Scientist: The only histidine in this PaREP1 domain containing protein from Thermoproteus sits on a helix, next to a phenylalanine and near several glutamates. That protein is our target, and the binder is a nanobody, numbered sequentially along its chain.

Target: MVCERWERLMQQAERQGNKGKALEFKEKLVECLVYQTRSLVAERRLDEAEALIKQGRDVAKKYGIEELSFHLDLAEREIKAIRERRAKATAQSS

Starting nanobody: QVQLVESGGGSVQAGGSLRLSCAASGSTSSIKTMAWFRQAPGKGREGVAVISNGKATNDAVKGRFTISQDNAKNTLYLQMNSLKPEDTAMYYCAAVEIRLKLSSAFKPAFYYYWGQGTQVTVSS

Backbone model:
Amino acid sequence: MVCERWERLMQQAERQGNKGKALEFKEKLVECLVYQTRSLVAERRLDEAEALIKQGRDVAKKYGIEELSFHLDLAEREIKAIRERRAKATAQSS
Amino acid sequence: QVQLVESGGGSVQAGGSLRLSCAASGSTSSIKTMAWFRQAPGKGREGVAVISNGKATNDAVKGRFTISQDNAKNTLYLQMNSLKPEDTAMYYCAAVEIRLKLSSAFKPAFYYYWGQGTQVTVSS
């Protein structure tokens, strides 16, 4: 699971009552998910990017992370745009 | 749906000053965070300064560079003073439609909109 280490560390810090570390690991989890999603889109690995977006939305909902949800929505819009350009290019080649 | 265009780069002697501008156009009212990044040859992209929700933060060049916006928030500036040869880099304007925490604000991966960059060259 991509970025799972940061989620486990965040949960561990929460169980130990270490709010400072829990926040730090939460921020690393968000950064990891956004970075990996953006990297997959840049490499045009769109199906993998969509799968990661679905995972990331579950994480965002589970922990109430609006910043993560917003970034995943932007990535999904970019994927839609790429697929529309590909569909147009393929139609012209046929 | 945002275009960013940098200007104001060029060649300058060490100790000199330059002011970079970044003109934003398109759906600019949705932008919450803007930043300057730089990339020297053979190095990664480095966050220089960020402005989010009207608050400026400078990271890499403490005290020498100042980020600012005009009242319309359509133009971002970087005032660069006391320039040194190590400041030689391509300077990029970046923007995103969400407010970023400080820990995220200097990471290039969080920015969706980028200009093409403007070169700054500082000679000894």

How does the pair look?

Colleague: The starting design has no reliable pose. Every structure and outcome we discuss is computed, not measured. We compare each trial with the best design so far, called the reference.

Scientist: What happens with p.Ser103Val + p.Phe110Ser + p.Tyr112Thr, in the binder's CDR3 loop?

Colleague: Predicted affinity decreases. Two aromatic rings are removed, but neither design settles on the target, so contacts cannot tell us why.

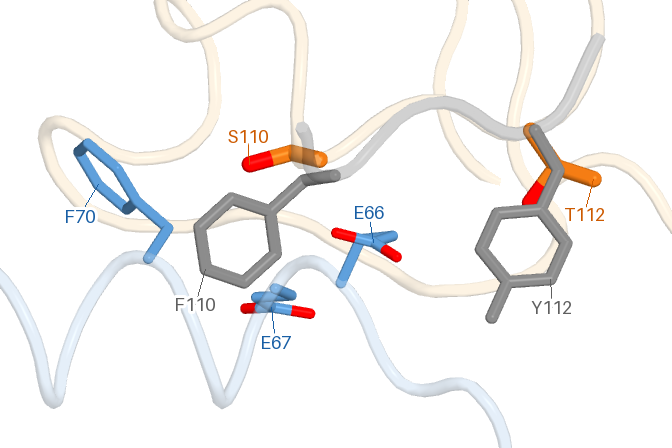
Here p.Phe110Ser + p.Tyr112Thr appears near target Glu66, Glu67 and Phe70, with the old binder overlaid on the new pose, old side chains gray, new ones orange and target residues blue. Dashes in these pictures mark polar contacts in a single prediction; the description keeps to bonds found in a majority of the models.

Scientist: And p.Ser103Asn + p.Phe110Tyr?

Colleague: That is expected to hurt. Both replacements add polar atoms to CDR3, and there is still no dependable interface to interpret.

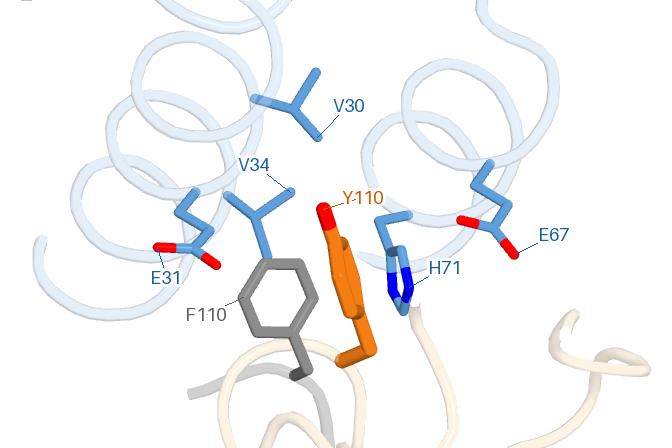
The p.Phe110Tyr replacement is shown with target Val30, Glu31, Val34, Glu67 and His71.

Scientist: What about p.Tyr111Met + p.Tyr112Phe?

Colleague: Predicted affinity falls. Neighboring CDR3 positions lose their hydroxyls, and the placement remains too uncertain to explain the result.

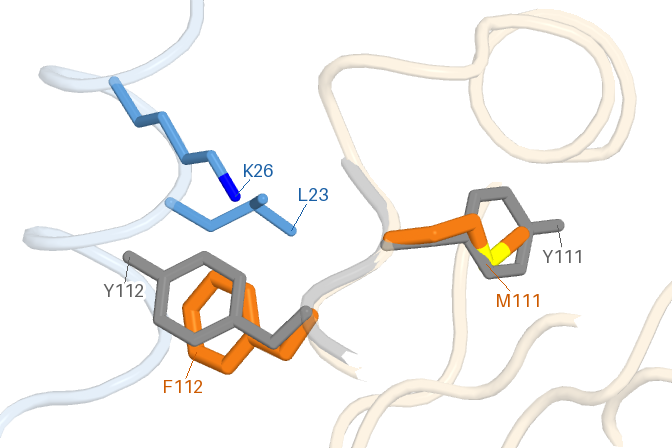
With the old binder overlaid on the new pose, p.Tyr111Met + p.Tyr112Phe appears beside target Leu23 and Lys26.

Scientist: How does p.Ile98Val + p.Lys107Met + p.Phe110Tyr fare?

Colleague: It is expected to hurt as well. The loop gives up a positive charge, among other changes, but again no pose can be trusted. The starting design remains the reference.

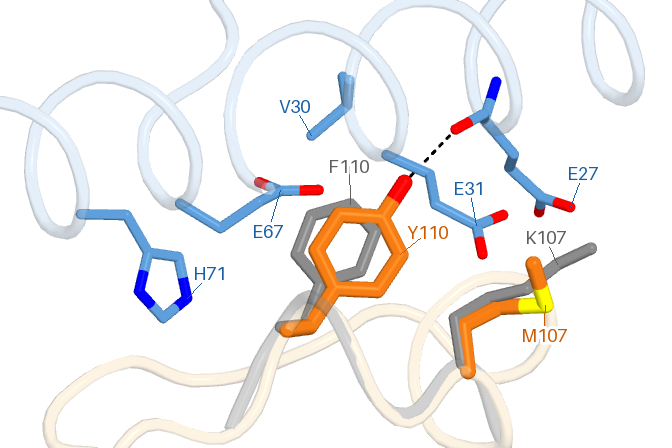
Target Glu27, Val30, Glu31, Glu67 and His71 accompany p.Lys107Met + p.Phe110Tyr.

Scientist: What does p.Lys101Ser + p.Ala109Ile + p.Tyr112Val do?

Colleague: Predicted affinity increases greatly, and all three replacements enter the reference. CDR3 now has a defined place on the target's helices. Binder Ser101 makes a backbone hydrogen bond to target Glu67, and binder Val112 rests against target Phe70. Binder Ile109 nestles against target Val34, Tyr35 and Arg38, with a backbone hydrogen bond to that arginine. Isoleucine plausibly covers this partly nonpolar patch better than alanine, though the credit belongs to the set.

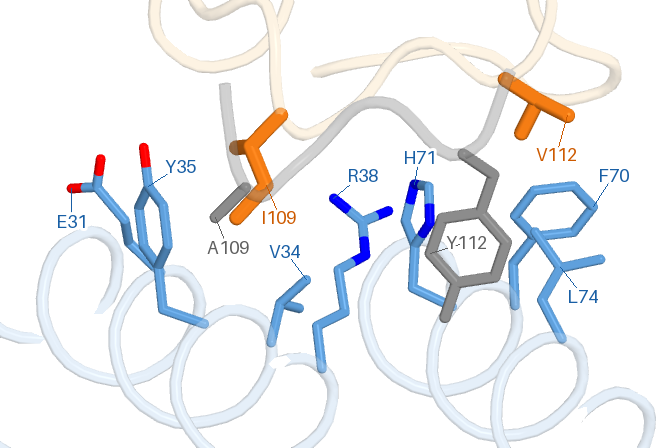
The p.Ala109Ile + p.Tyr112Val replacements are drawn with target Val34, Tyr35, Arg38 and Phe70.

Scientist: Next is p.Leu100Lys + p.Ser103Lys + p.Lys107Pro.

Colleague: Expect that to hurt badly. In the reference, binder Leu100 touches target Glu67, binder Ser103 hydrogen-bonds to target Glu27, and binder Lys107 forms a salt bridge with target Glu31. The variant has no reliable pose. Proline cannot make that bridge and may distort the loop, and adding lysines near glutamates does not compensate.

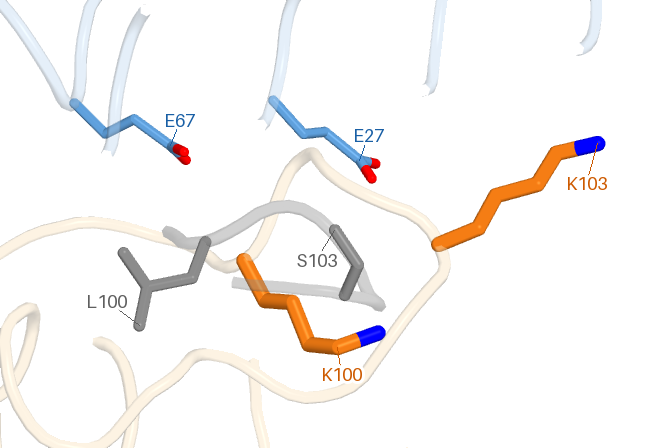
Overlaid on the earlier pose, p.Leu100Lys + p.Ser103Lys appears with target Glu27 and Glu67.

Scientist: And p.Ile98Leu + p.Ile109Ala?

Colleague: Predicted affinity drops sharply, and the pose becomes uncertain. In the reference, binder Ile98 lies against target Glu67 and Phe70, while binder Ile109 covers the patch around target Tyr35. Leucine shifts the branch point and alanine removes most of a side chain, so either could spoil the fit.

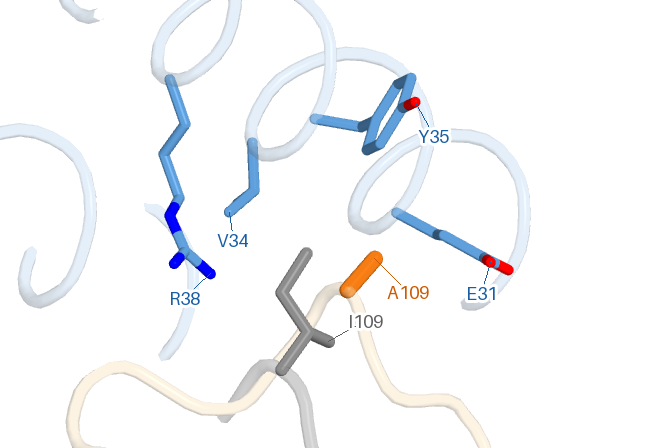
The p.Ile109Ala replacement is shown beside target Glu31, Val34, Tyr35 and Arg38.

Scientist: What comes of p.Asn53Gly + p.Val112Tyr?

Colleague: That is expected to help, and both are kept. Binder position 53, in CDR2, has no lasting target contact either way. At binder position 112, valine's contact with target Phe70 gives way to a tyrosine that reaches target Arg38, His71 and Leu74 and hydrogen-bonds to the histidine. That reach may outweigh small losses at binder Ile98, Ile109 and Phe110. Tyrosine is the starting residue, so valine is not needed to hold the pose.

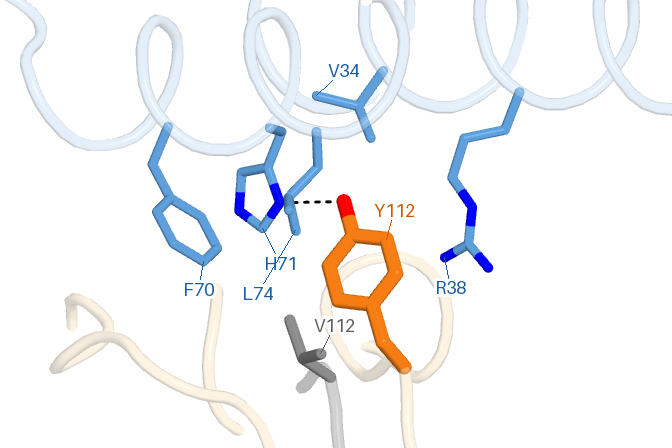
Target Arg38, Phe70, His71 and Leu74 are drawn around p.Val112Tyr.

Scientist: How about p.Ser103Ala + p.Pro108Ala?

Colleague: Predicted affinity increases, making this the reference. Binder Ala103 still touches target Glu27 but lacks serine's hydrogen bond, which therefore seems dispensable. Binder position 108 makes no consistent contact before or after. The contacts do not explain the gain.

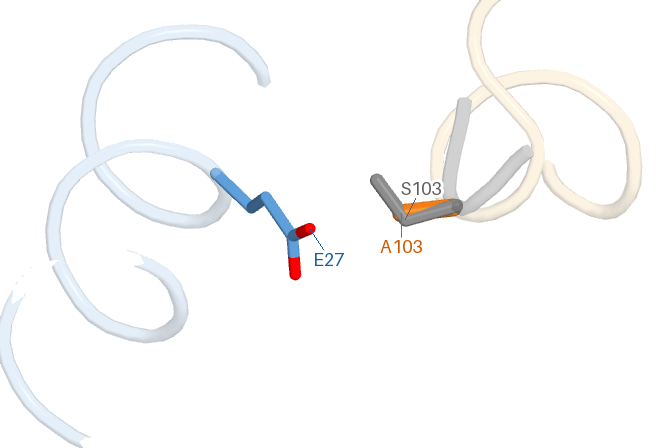
The p.Ser103Ala replacement appears next to target Glu27.

Scientist: Then p.Ile98Met + p.Ile109Tyr + p.Phe110Asn?

Colleague: A large decrease in predicted affinity follows, with no dependable pose. Three nonpolar binder contacts change at once: Ile98 on target Phe70, Ile109 on target Tyr35 and Arg38, and Phe110 on target Val30, Glu31, Val34 and His71. Phe110 spans two helices, and a small polar asparagine probably cannot fill that space, but the other replacements may contribute.

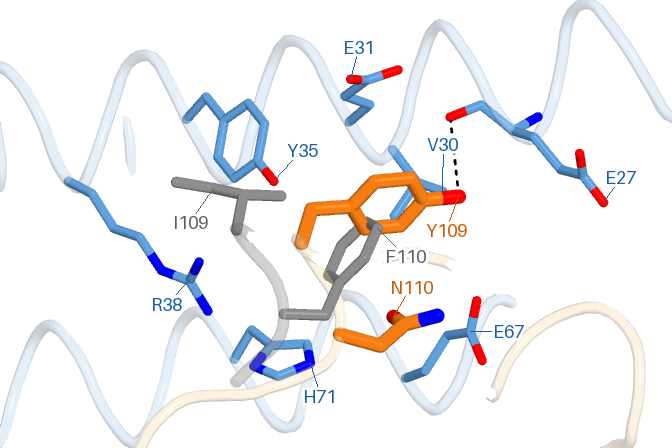
Target Val30, Glu31, Tyr35, Arg38 and His71 are shown with p.Ile109Tyr + p.Phe110Asn.

Scientist: What is the outcome of p.Glu97Asp + p.Leu100Phe + p.Ser101Trp?

Colleague: It is expected to hurt considerably. In the reference, binder Glu97 touches target Phe70, while binder Leu100 and Ser101 meet target Glu67, the serine through both backbone and side-chain hydrogen bonds. The variant cannot be placed reliably. Two large rings may crowd that glutamate, and tryptophan lacks serine's hydroxyl.

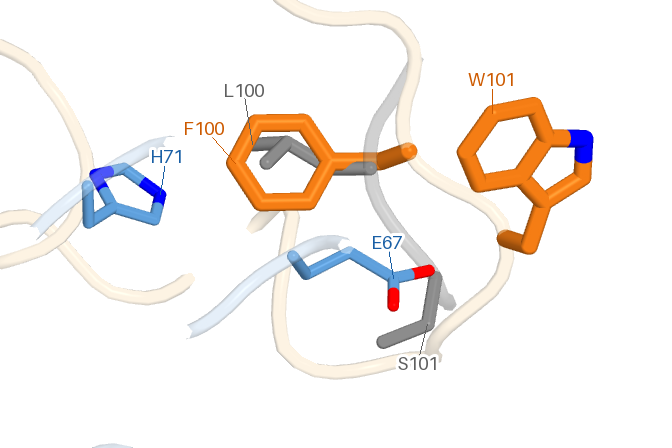
The p.Leu100Phe + p.Ser101Trp replacements are drawn near target Glu67 and His71.

Scientist: And p.Ser101Thr + p.Ala103Ile + p.Phe110Leu?

Colleague: Predicted affinity decreases steeply, and the pose is again in doubt. Threonine keeps a hydroxyl but adds a branch beside target Glu67, isoleucine adds bulk beside target Glu27, and leucine removes the flat ring from between the helices. Shape may matter as much as chemical class, though we cannot single out one cause.

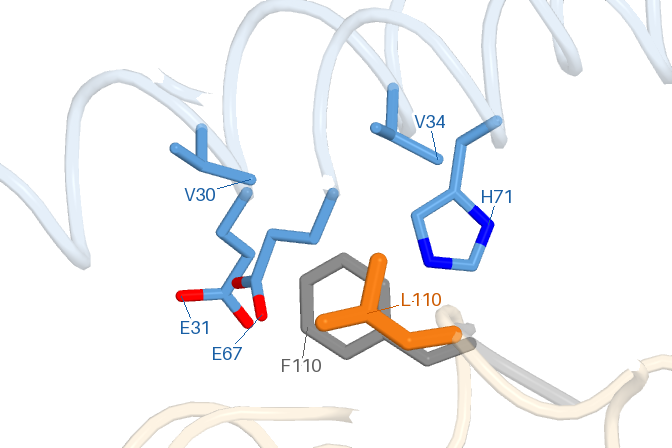
Target Val30, Glu31, Val34, Glu67 and His71 surround p.Phe110Leu.

Scientist: What about p.Leu100Asn + p.Ser104His?

Colleague: The pair is expected to help and is carried forward. Binder position 100 trades leucine's contact with target Glu67 for a hydrogen bond to target His71. Binder His104 keeps serine's hydrogen bond to target Glu67, adds one to the backbone of target Glu27, and lies against both glutamates and Val30. A polar ring seems well suited to linking these acidic helices. Elsewhere, binder Glu97 gains a salt bridge with target Arg77 and binder Tyr112 reaches target Glu78, while binder Val96 leaves target Phe70.

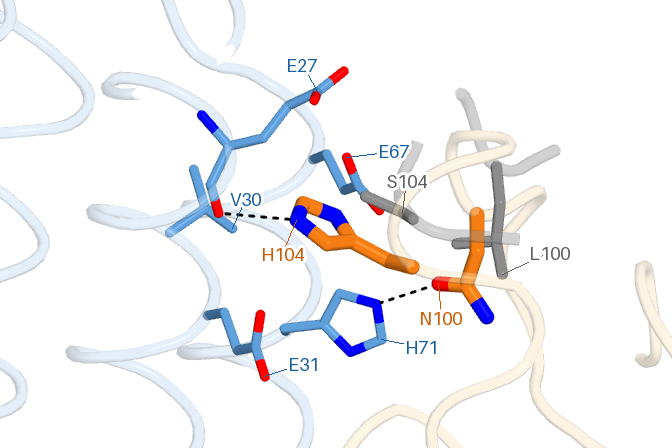
The p.Leu100Asn + p.Ser104His replacements appear with target Glu27, Val30, Glu67 and His71.

Scientist: How does p.Ile109Trp + p.Tyr111Trp + p.Tyr113Phe turn out?

Colleague: Predicted affinity falls a long way, and no reliable pose remains. In the reference, binder Ile109 and Tyr111 both make backbone hydrogen bonds to target Arg38, and binder Tyr113 hydrogen-bonds to target Arg77. Bulky tryptophans might displace that backbone, while phenylalanine has no hydroxyl to offer the arginine.

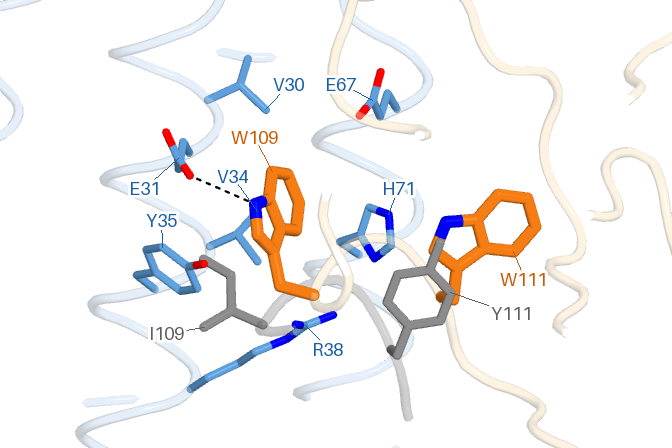
Target Val34, Tyr35, Arg38 and His71 are drawn with p.Ile109Trp + p.Tyr111Trp.

Scientist: And p.Thr57Asn + p.His104Ser?

Colleague: This is expected to hurt a great deal. Binder position 57, in CDR2, has no persistent target contact in either design. Binder Ser104 retains the hydrogen bond to target Glu67 but loses the ring's packing and its bond to the backbone of target Glu27. That suggests the histidine matters, although an indirect effect from position 57 is possible.

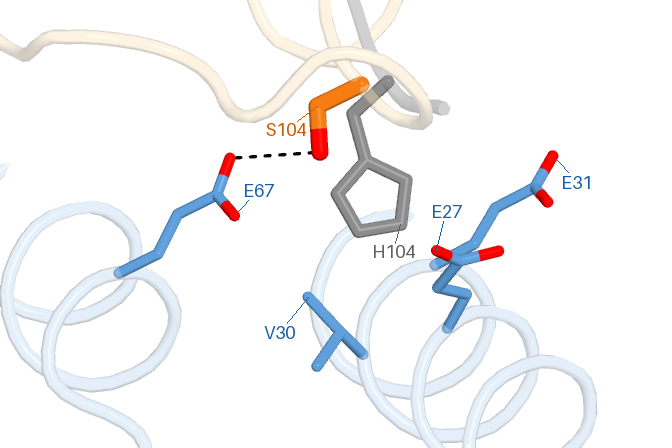
The p.His104Ser replacement is shown with target Glu27, Val30, Glu31 and Glu67.

Scientist: What does p.Asn100Thr + p.Phe110Trp give?

Colleague: Predicted affinity decreases greatly. Binder Thr100 loses the hydrogen bond to target His71 and only grazes Glu67. Binder Trp110 touches target Arg38 but no longer Val30. Binder Val96 and His104 gain contacts, yet binder Glu97 loses its salt bridge and binder Ser101 its hydrogen bonds to target Glu67. The loop seems to shift at the expense of its polar anchors.

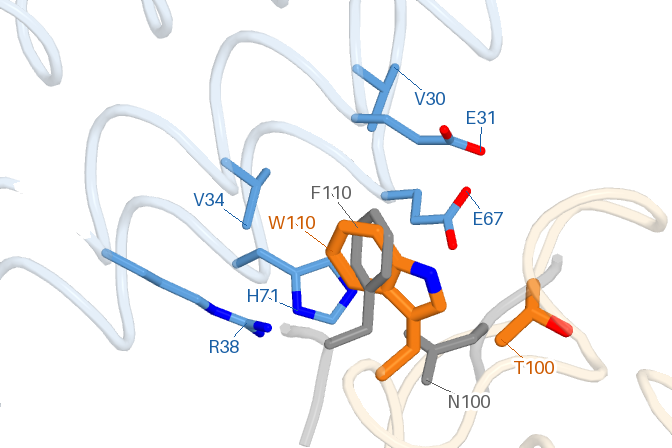
Target Val30, Val34, Arg38, Glu67 and His71 are shown around p.Asn100Thr + p.Phe110Trp.

Scientist: Which design is best overall?

Colleague: The reference from the thirteenth trial, which has a confidently modelled interface and far higher predicted affinity than the start. It carries p.Asn53Gly + p.Leu100Asn + p.Lys101Ser + p.Ser103Ala + p.Ser104His + p.Pro108Ala + p.Ala109Ile.

Final nanobody: QVQLVESGGGSVQAGGSLRLSCAASGSTSSIKTMAWFRQAPGKGREGVAVISGGKATNDAVKGRFTISQDNAKNTLYLQMNSLKPEDTAMYYCAAVEIRNSLAHAFKAIFYYYWGQGTQVTVSS

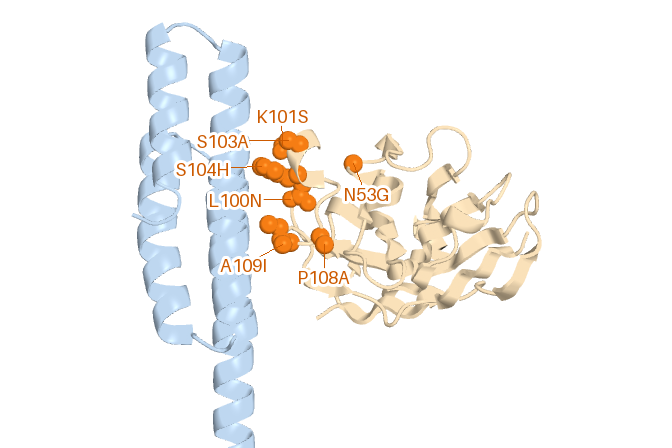
The final complex shows the target in pale blue and the binder in pale orange, with side chains that differ from the start as orange spheres.

Scientist: So what does this target want from a binder?

Colleague: The predictions favor a CDR3 with closely fitted nonpolar side chains: binder Ile98 at target Phe70, Ile109 at target Val34 and Tyr35, and Phe110 between target Val30, Val34 and His71. Binder Tyr112 extends the contact to target Leu74.

Around these they favor matched polar groups: binder Asn100 for target His71, a small Ser101 for target Glu67, and His104 between target Glu27 and Glu67, with a compact Ala103 alongside. Binder Lys107 pairs with target Glu31, binder Glu97 and Tyr113 meet target Arg77, and the binder backbone at 109 and 111 holds target Arg38.

They disfavor large rings at binder positions 100, 101 and 109, bulk at 103, shrinking 104 or 109, and replacing Phe110. Because every trial changes several residues together, these preferences are inferences from combinations.